The binder, a nanobody, covers a surface formed by the N-terminal loop and two helical stretches of its target, an HTH HARE-type domain-containing protein from Pseudonocardiaceae. Acidic and amide side chains sit there beside a few hydrophobic ones. Every structure and binding outcome here is computed rather than measured.

Target: MAETLTAQEVAQWMANQVSEHGELYQEDALHLIEKNFGEEFTEQKDNGSWGIASAVLKAFTSLTTETVVWVKGERYWRPREDGDAPGRSQDA

Starting binder: QVQLVESGGGSVQAGGSLRLSCAASGYTSGIIAMGWFRQAPGKEREGVAALLTFNGRTYYADSVKGRFTVSLDNAKNTVYLQMNSLKPEDTALYYCAAPRALRGKPPLEADDPYWGQGTQVTVSA

Backbone model:
């Protein structure tokens, strides 16, 4: 029981994916999280579709506040660049 | 494909030590855990020790906790098992394993891992 993975650990994995590959698409992240870590780190949204669990996303945002941005139109994360607007979300 | 190659097995007297190594090669970028299982004659294969590759968290079977240590050298893609205070009951064929997926399970309980060929450890009374 005490041996299960945590949302914080899955968020650490996400951060590693961004730093090692330079990008992480939400669809790829969702698939790999379910496959590698389990359905408990996914959640069904109001519209019936599946997404990354809120606890994982909160932990990921907290870990990467200064280092990672979300590219809204293309639905992926990448490292923050000097020209980026303030905040998490960027337009493509 | 991932290939796993074990080494370091052998014979030792009770109370002794051995260090096993497992080098991983091939498409290793998707591996999130590596570890060690063992099987004695007539018994089921059991998990011994494992770690998560992305954060280093370790897992141990109760029967080896305090005596065995698993570690990873990221630069060499090599996992080690340091076995101290060996007992005759530790005699087994030891396999390196890399789970294909955890699917909510701890690494020592993962299904369908990549397996190495095994290395024999024999502990004499």

Numbering is sequential along each chain, not by an antibody scheme. At the start, the binder's CDR1 rests I32 on the target's N36 and F37, CDR2 reaches from the N-terminal loop to the helix carrying E9, W13 and N16, and CDR3 touches both that loop and the stretch from E34 to F37.

## Design 1: position 57

We begin with R to T at position 57 in CDR2. The arginine hydrogen-bonds to the backbone of target A2 and T4, packs against E3 and forms a salt bridge with E9. Within the binder, this change leaves predicted affinity about the same, and we keep the starting design.

Threonine only grazes E9, and binder L52 loses target L5. Meanwhile, binder F54 and N55 gain packing on target N16 and Q12, respectively, which may compensate.

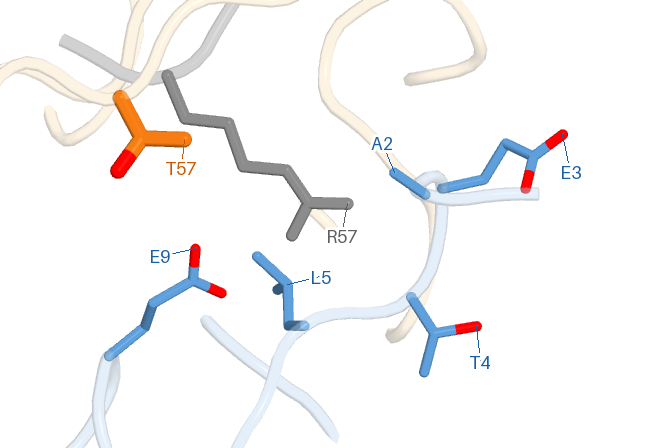
R to T at position 57 near target A2, E3, T4, L5 and E9, with the old side chain gray, the new one orange and target residues blue. The close-ups each come from a single predicted structure, whose polar contacts are dashed; the text goes by what most predictions agree on, which may be fewer bonds.

## Design 2: position 54

Next is F to I at position 54, where the ring lies against target E9, W13 and F37 and the backbone hydrogen-bonds to N16. Per the model, this probably lowers affinity, so phenylalanine stays.

The variant has no reliable placement on the target. A smaller, branched side chain presumably cannot replace a flat ring against two aromatics.

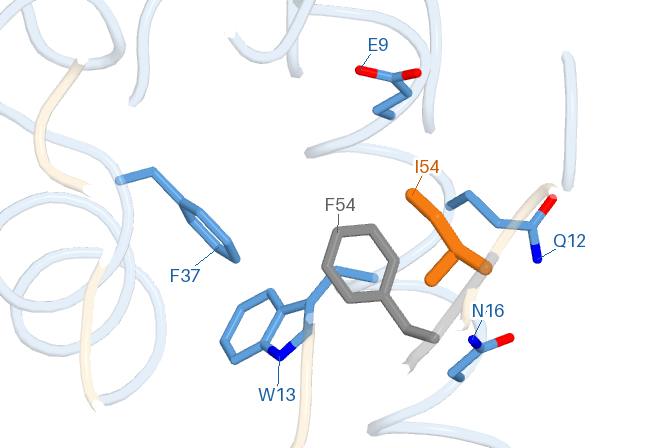
F to I at position 54, with target E9, Q12, W13, N16 and F37.

## Design 3: position 102

In CDR3, L102 packs against target L5 and shares a backbone hydrogen bond with N36. Introduce L to Y at position 102 and what you get is a decline in predicted binding, so we drop it.

The model cannot settle on a complex. Tyrosine may be too long and rigid to meet L5 without disturbing the backbone bond.

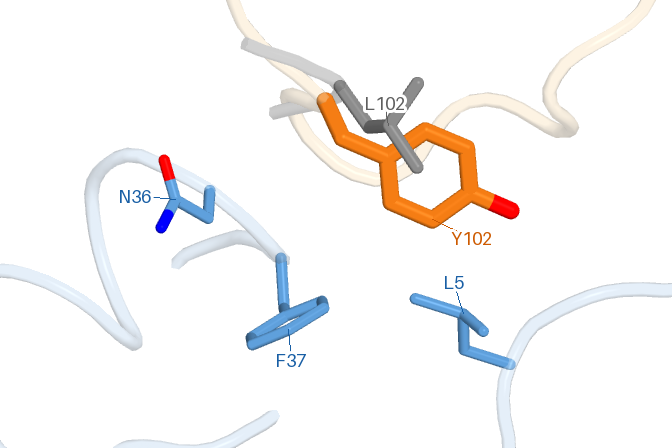
L to Y at position 102, with target L5, N36 and F37.

## Design 4: position 104

Binder G104 hydrogen-bonds to target F37, backbone to backbone. If G to Y at position 104 is engineered into this binder, the target is expected to find it a looser partner. Glycine stays.

No convincing pose emerges. Glycine permits close approaches and unusual backbone angles, and tyrosine could interfere with either.

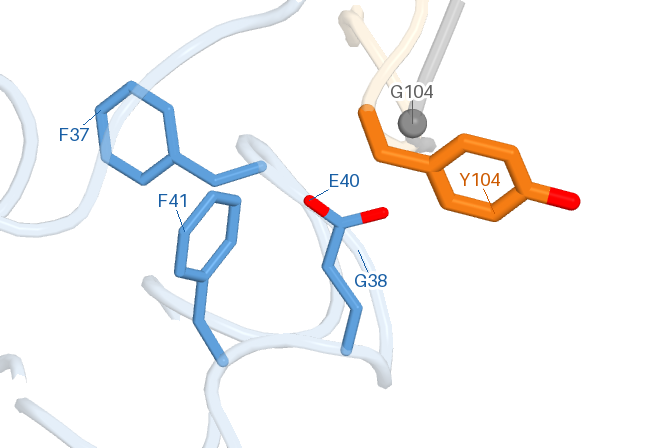
G to Y at position 104, with target F37, G38, E40 and F41.

## Design 5: position 102

Asparagine offers a polar side chain about the size of the leucine that touches target L5 and N36. When L to N at position 102 is introduced into the running best, predicted binding declines, and leucine is retained.

The binding mode becomes uncertain. An amide is probably a poor partner for L5, suggesting that hydrophobic character matters here.

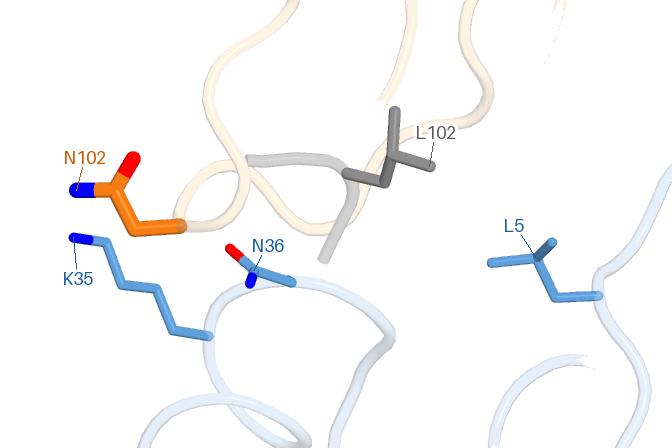
L to N at position 102, laid onto the earlier design's pose, with target L5, K35 and N36.

## Design 6: position 102

Let's talk about L to R at position 102, which puts a long, charged side chain where leucine meets target L5 and N36. It hurts modelled binding and is set aside.

Again there is no dependable pose. Whatever attraction target E34 offers, it seemingly cannot repay the lost leucine packing.

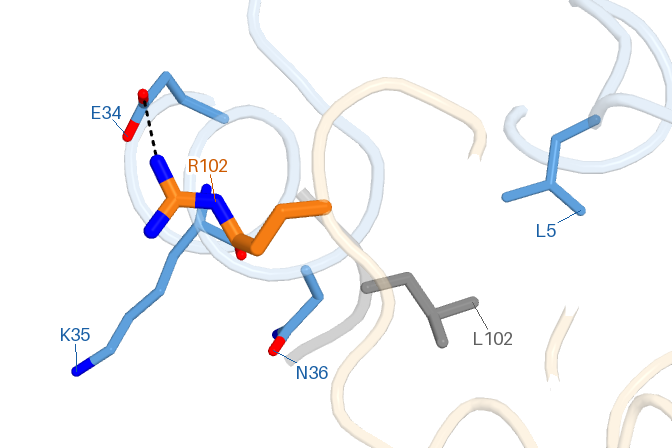
L to R at position 102, with target L5, E34, K35 and N36.

## Design 7: position 55

Back in CDR2, we have N to E at position 55, whose amide hydrogen-bonds to target E9. Within the binder, this change decreases predicted affinity, so asparagine stays.

The model is unsure where the variant sits. The likely reason is that a hydrogen-bond donor has become a negative charge facing another.

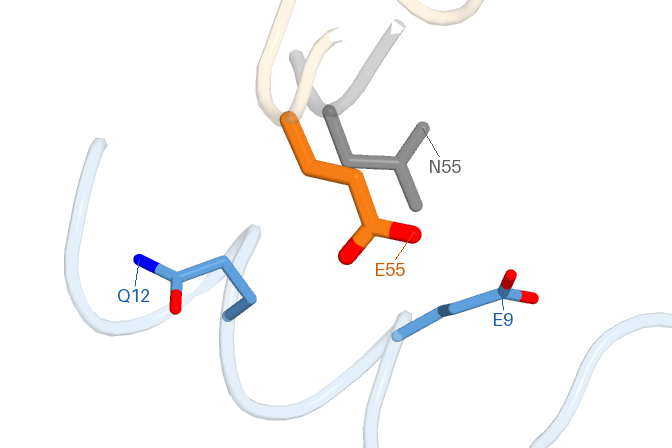
N to E at position 55, with target E9 and Q12.

## Design 8: position 105

K to L at position 105 replaces a CDR3 lysine with no consistent target contact. Per the model, it probably boosts affinity, and this becomes the running best.

Leucine makes no lasting contact either, so the interface does not explain the gain. An effect on loop shape is possible.

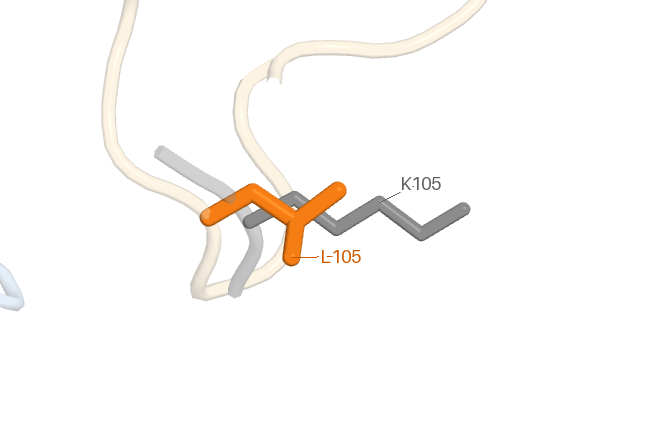
K to L at position 105, with no target residue close enough to draw.

## Design 9: position 59

In the running best, Y59 of CDR2 only brushes target E3, L5 and E9. Introduce Y to R at position 59 and you get a steep decline in predicted binding, so we discard it.

No trustworthy pose remains, although arginine looks suited to the nearby glutamates. The tyrosine's light contacts hardly explain so large a loss.

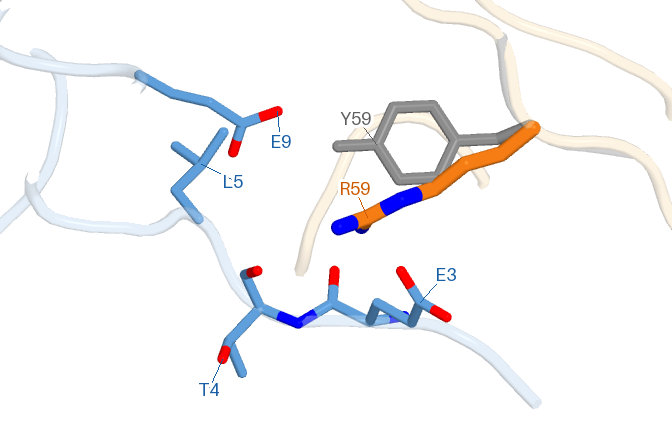
Y to R at position 59, laid onto the earlier design's pose, with target E3, T4, L5 and E9.

## Design 10: position 52

Binder L52 packs against target L5. If L to I at position 52 is engineered in, the target is expected to find the binder a tighter partner. The mutation joins L105 in the running best.

Isoleucine itself scarcely reaches L5, but binder F54 now packs there, and A101 meets target N36. The backbone bond from G104 to target F37 is lost. The benefit seems to come from neighbours resettling.

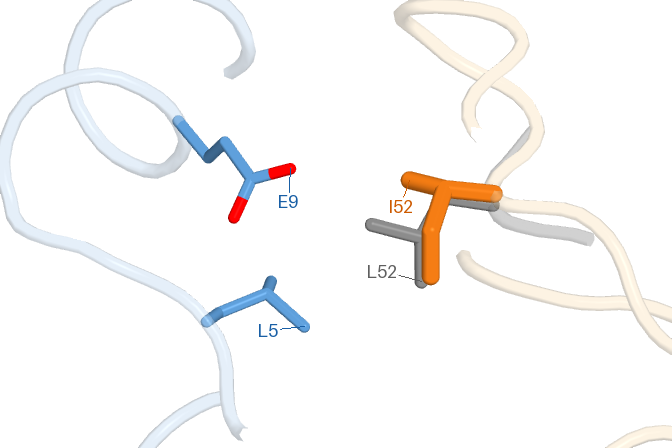
L to I at position 52, with target L5 and E9.

## Design 11: position 59

With I52 in place, binder Y59 packs against target E3. When Y to R at position 59 is introduced into this running best, predicted binding declines sharply, and tyrosine stays.

The pose is again unresolved. Two backgrounds now suggest that the ring supplies something, perhaps support for neighbouring residues, that charge cannot.

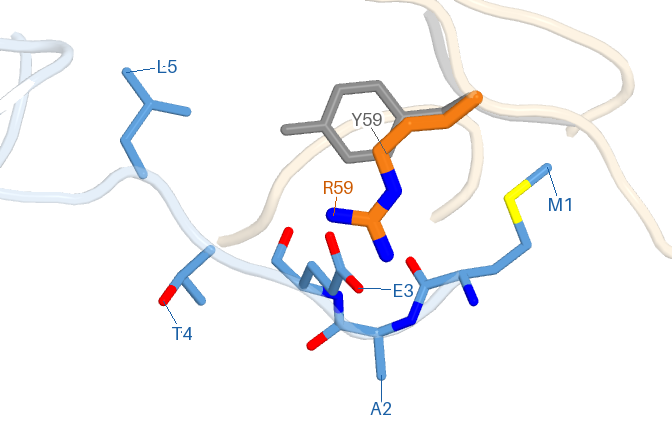
Y to R at position 59, laid onto the earlier design's pose, with target M1 through L5.

## Design 12: position 109

Let's talk about E to D at position 109, which shortens a CDR3 glutamate that just grazes target A2. It badly hurts modelled binding and is not kept.

The model finds no convincing arrangement. So faint a contact cannot account for this, though the glutamate's reach might matter within the binder.

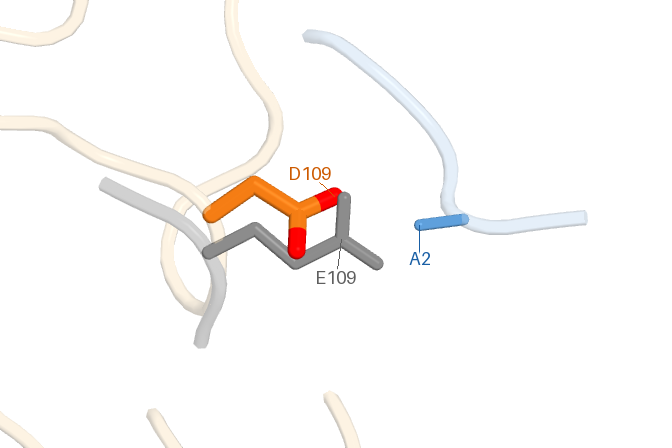
E to D at position 109, with target A2.

## Design 13: position 106

P to T at position 106 replaces a CDR3 proline that rests on target A2 and E3. Within the binder, this change greatly increases predicted affinity, and it joins I52 and L105 in the running best.

Threonine touches E3 and T4 only lightly. However, binder R57 and Y59 both gain hydrogen bonds to the E3 backbone, while R57 gives up a salt bridge to that residue. Removing the rigid proline may let the target's N-terminal loop settle against CDR2.

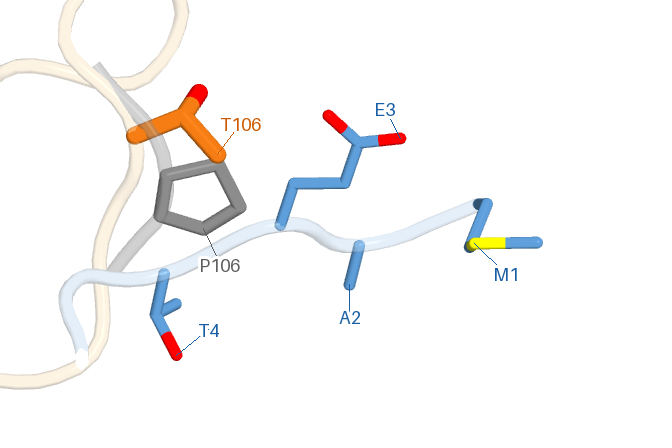
P to T at position 106, with target M1, A2, E3 and T4.

## Design 14: position 55

N to Y at position 55 replaces the amide that hydrogen-bonds to target E9. Per the model, this probably lowers affinity, so we keep asparagine.

Tyrosine packs against target Q8, E9 and Q12, binder I52 picks up L5, and R57 regains its salt bridge with E3. But the hydrogen bond to E9 is gone, and binder F54 loses its packing on Q12 and N16. Those losses apparently outweigh the gains, and glutamate here would have sacrificed the same bond.

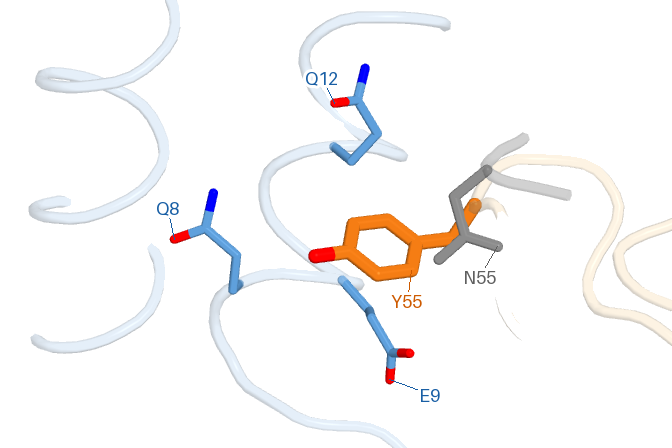
N to Y at position 55, with target Q8, E9 and Q12.

## Design 15: position 102

Binder L102 still packs against target L5 and pairs its backbone with N36. Introduce L to W at position 102 and the result is a large drop in predicted binding, so leucine remains.

The variant cannot be placed reliably. Taken with tyrosine, asparagine and arginine, this suggests a site that needs both hydrophobicity and modest size.

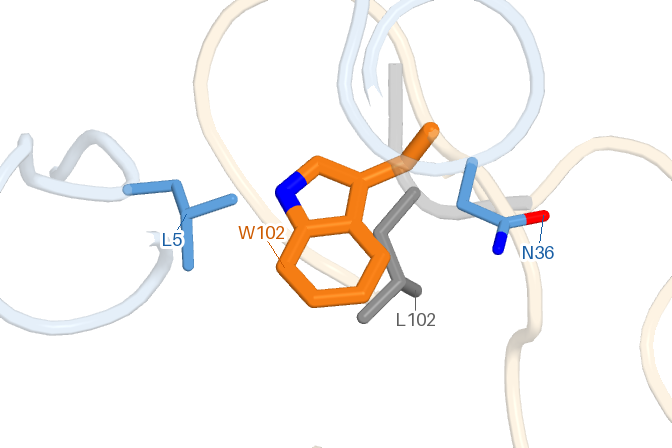
L to W at position 102, with target L5 and N36.

## Design 16: position 103

Binder R103 hydrogen-bonds to the backbone of target K35 and packs against K35 and G38. If R to S at position 103 is engineered in, the target is expected to find the binder a much looser partner. Arginine stays.

No clear pose survives. Serine is probably too short to reproduce those contacts at the helix end.

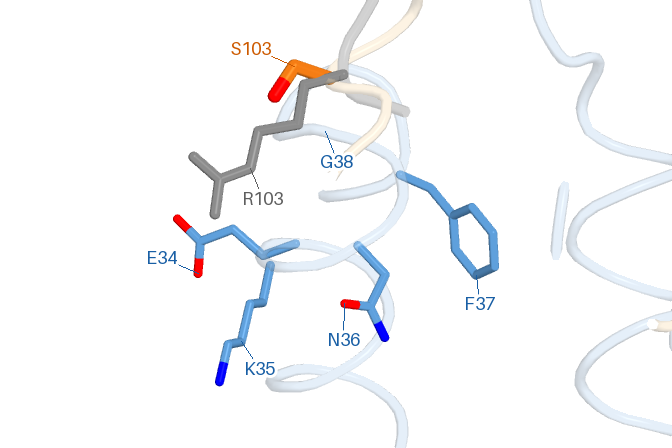
R to S at position 103, with target E34 through G38.

## What the target wants

The best overall is design 13, carrying I52, L105 and T106. It is predicted to bind far better than the start, with moderate confidence in its interface.

Final binder: QVQLVESGGGSVQAGGSLRLSCAASGYTSGIIAMGWFRQAPGKEREGVAALITFNGRTYYADSVKGRFTVSLDNAKNTVYLQMNSLKPEDTALYYCAAPRALRGLTPLEADDPYWGQGTQVTVSA

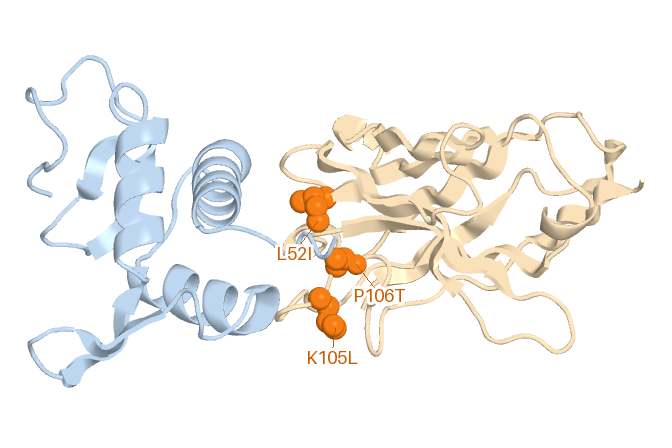
The final complex, with the target pale blue, the binder pale orange and side chains that differ from the start as orange spheres.

The predictions favor an aromatic ring at binder position 54, spanning target L5, W13, F37 and their polar neighbours, with a small hydrogen-bond donor at 55 for E9. In CDR3, they favor leucine at 102 against L5 and arginine at 103 reaching the K35 backbone. Tyrosine at 59 and arginine at 57 hold the E3 backbone, although threonine at 57 is tolerated in the starting design. I32 and A101 add packing around target N36 but are untested.

Around that core, the predictions favor isoleucine at 52, leucine at 105 and threonine at 106, all with little or no direct contact. They argue against bulky or polar replacements at 102, an acid or large ring at 55, tyrosine for G104, and shortening R103 or E109. They also discourage adding arginine at 59 or 102 simply because the target has glutamates nearby.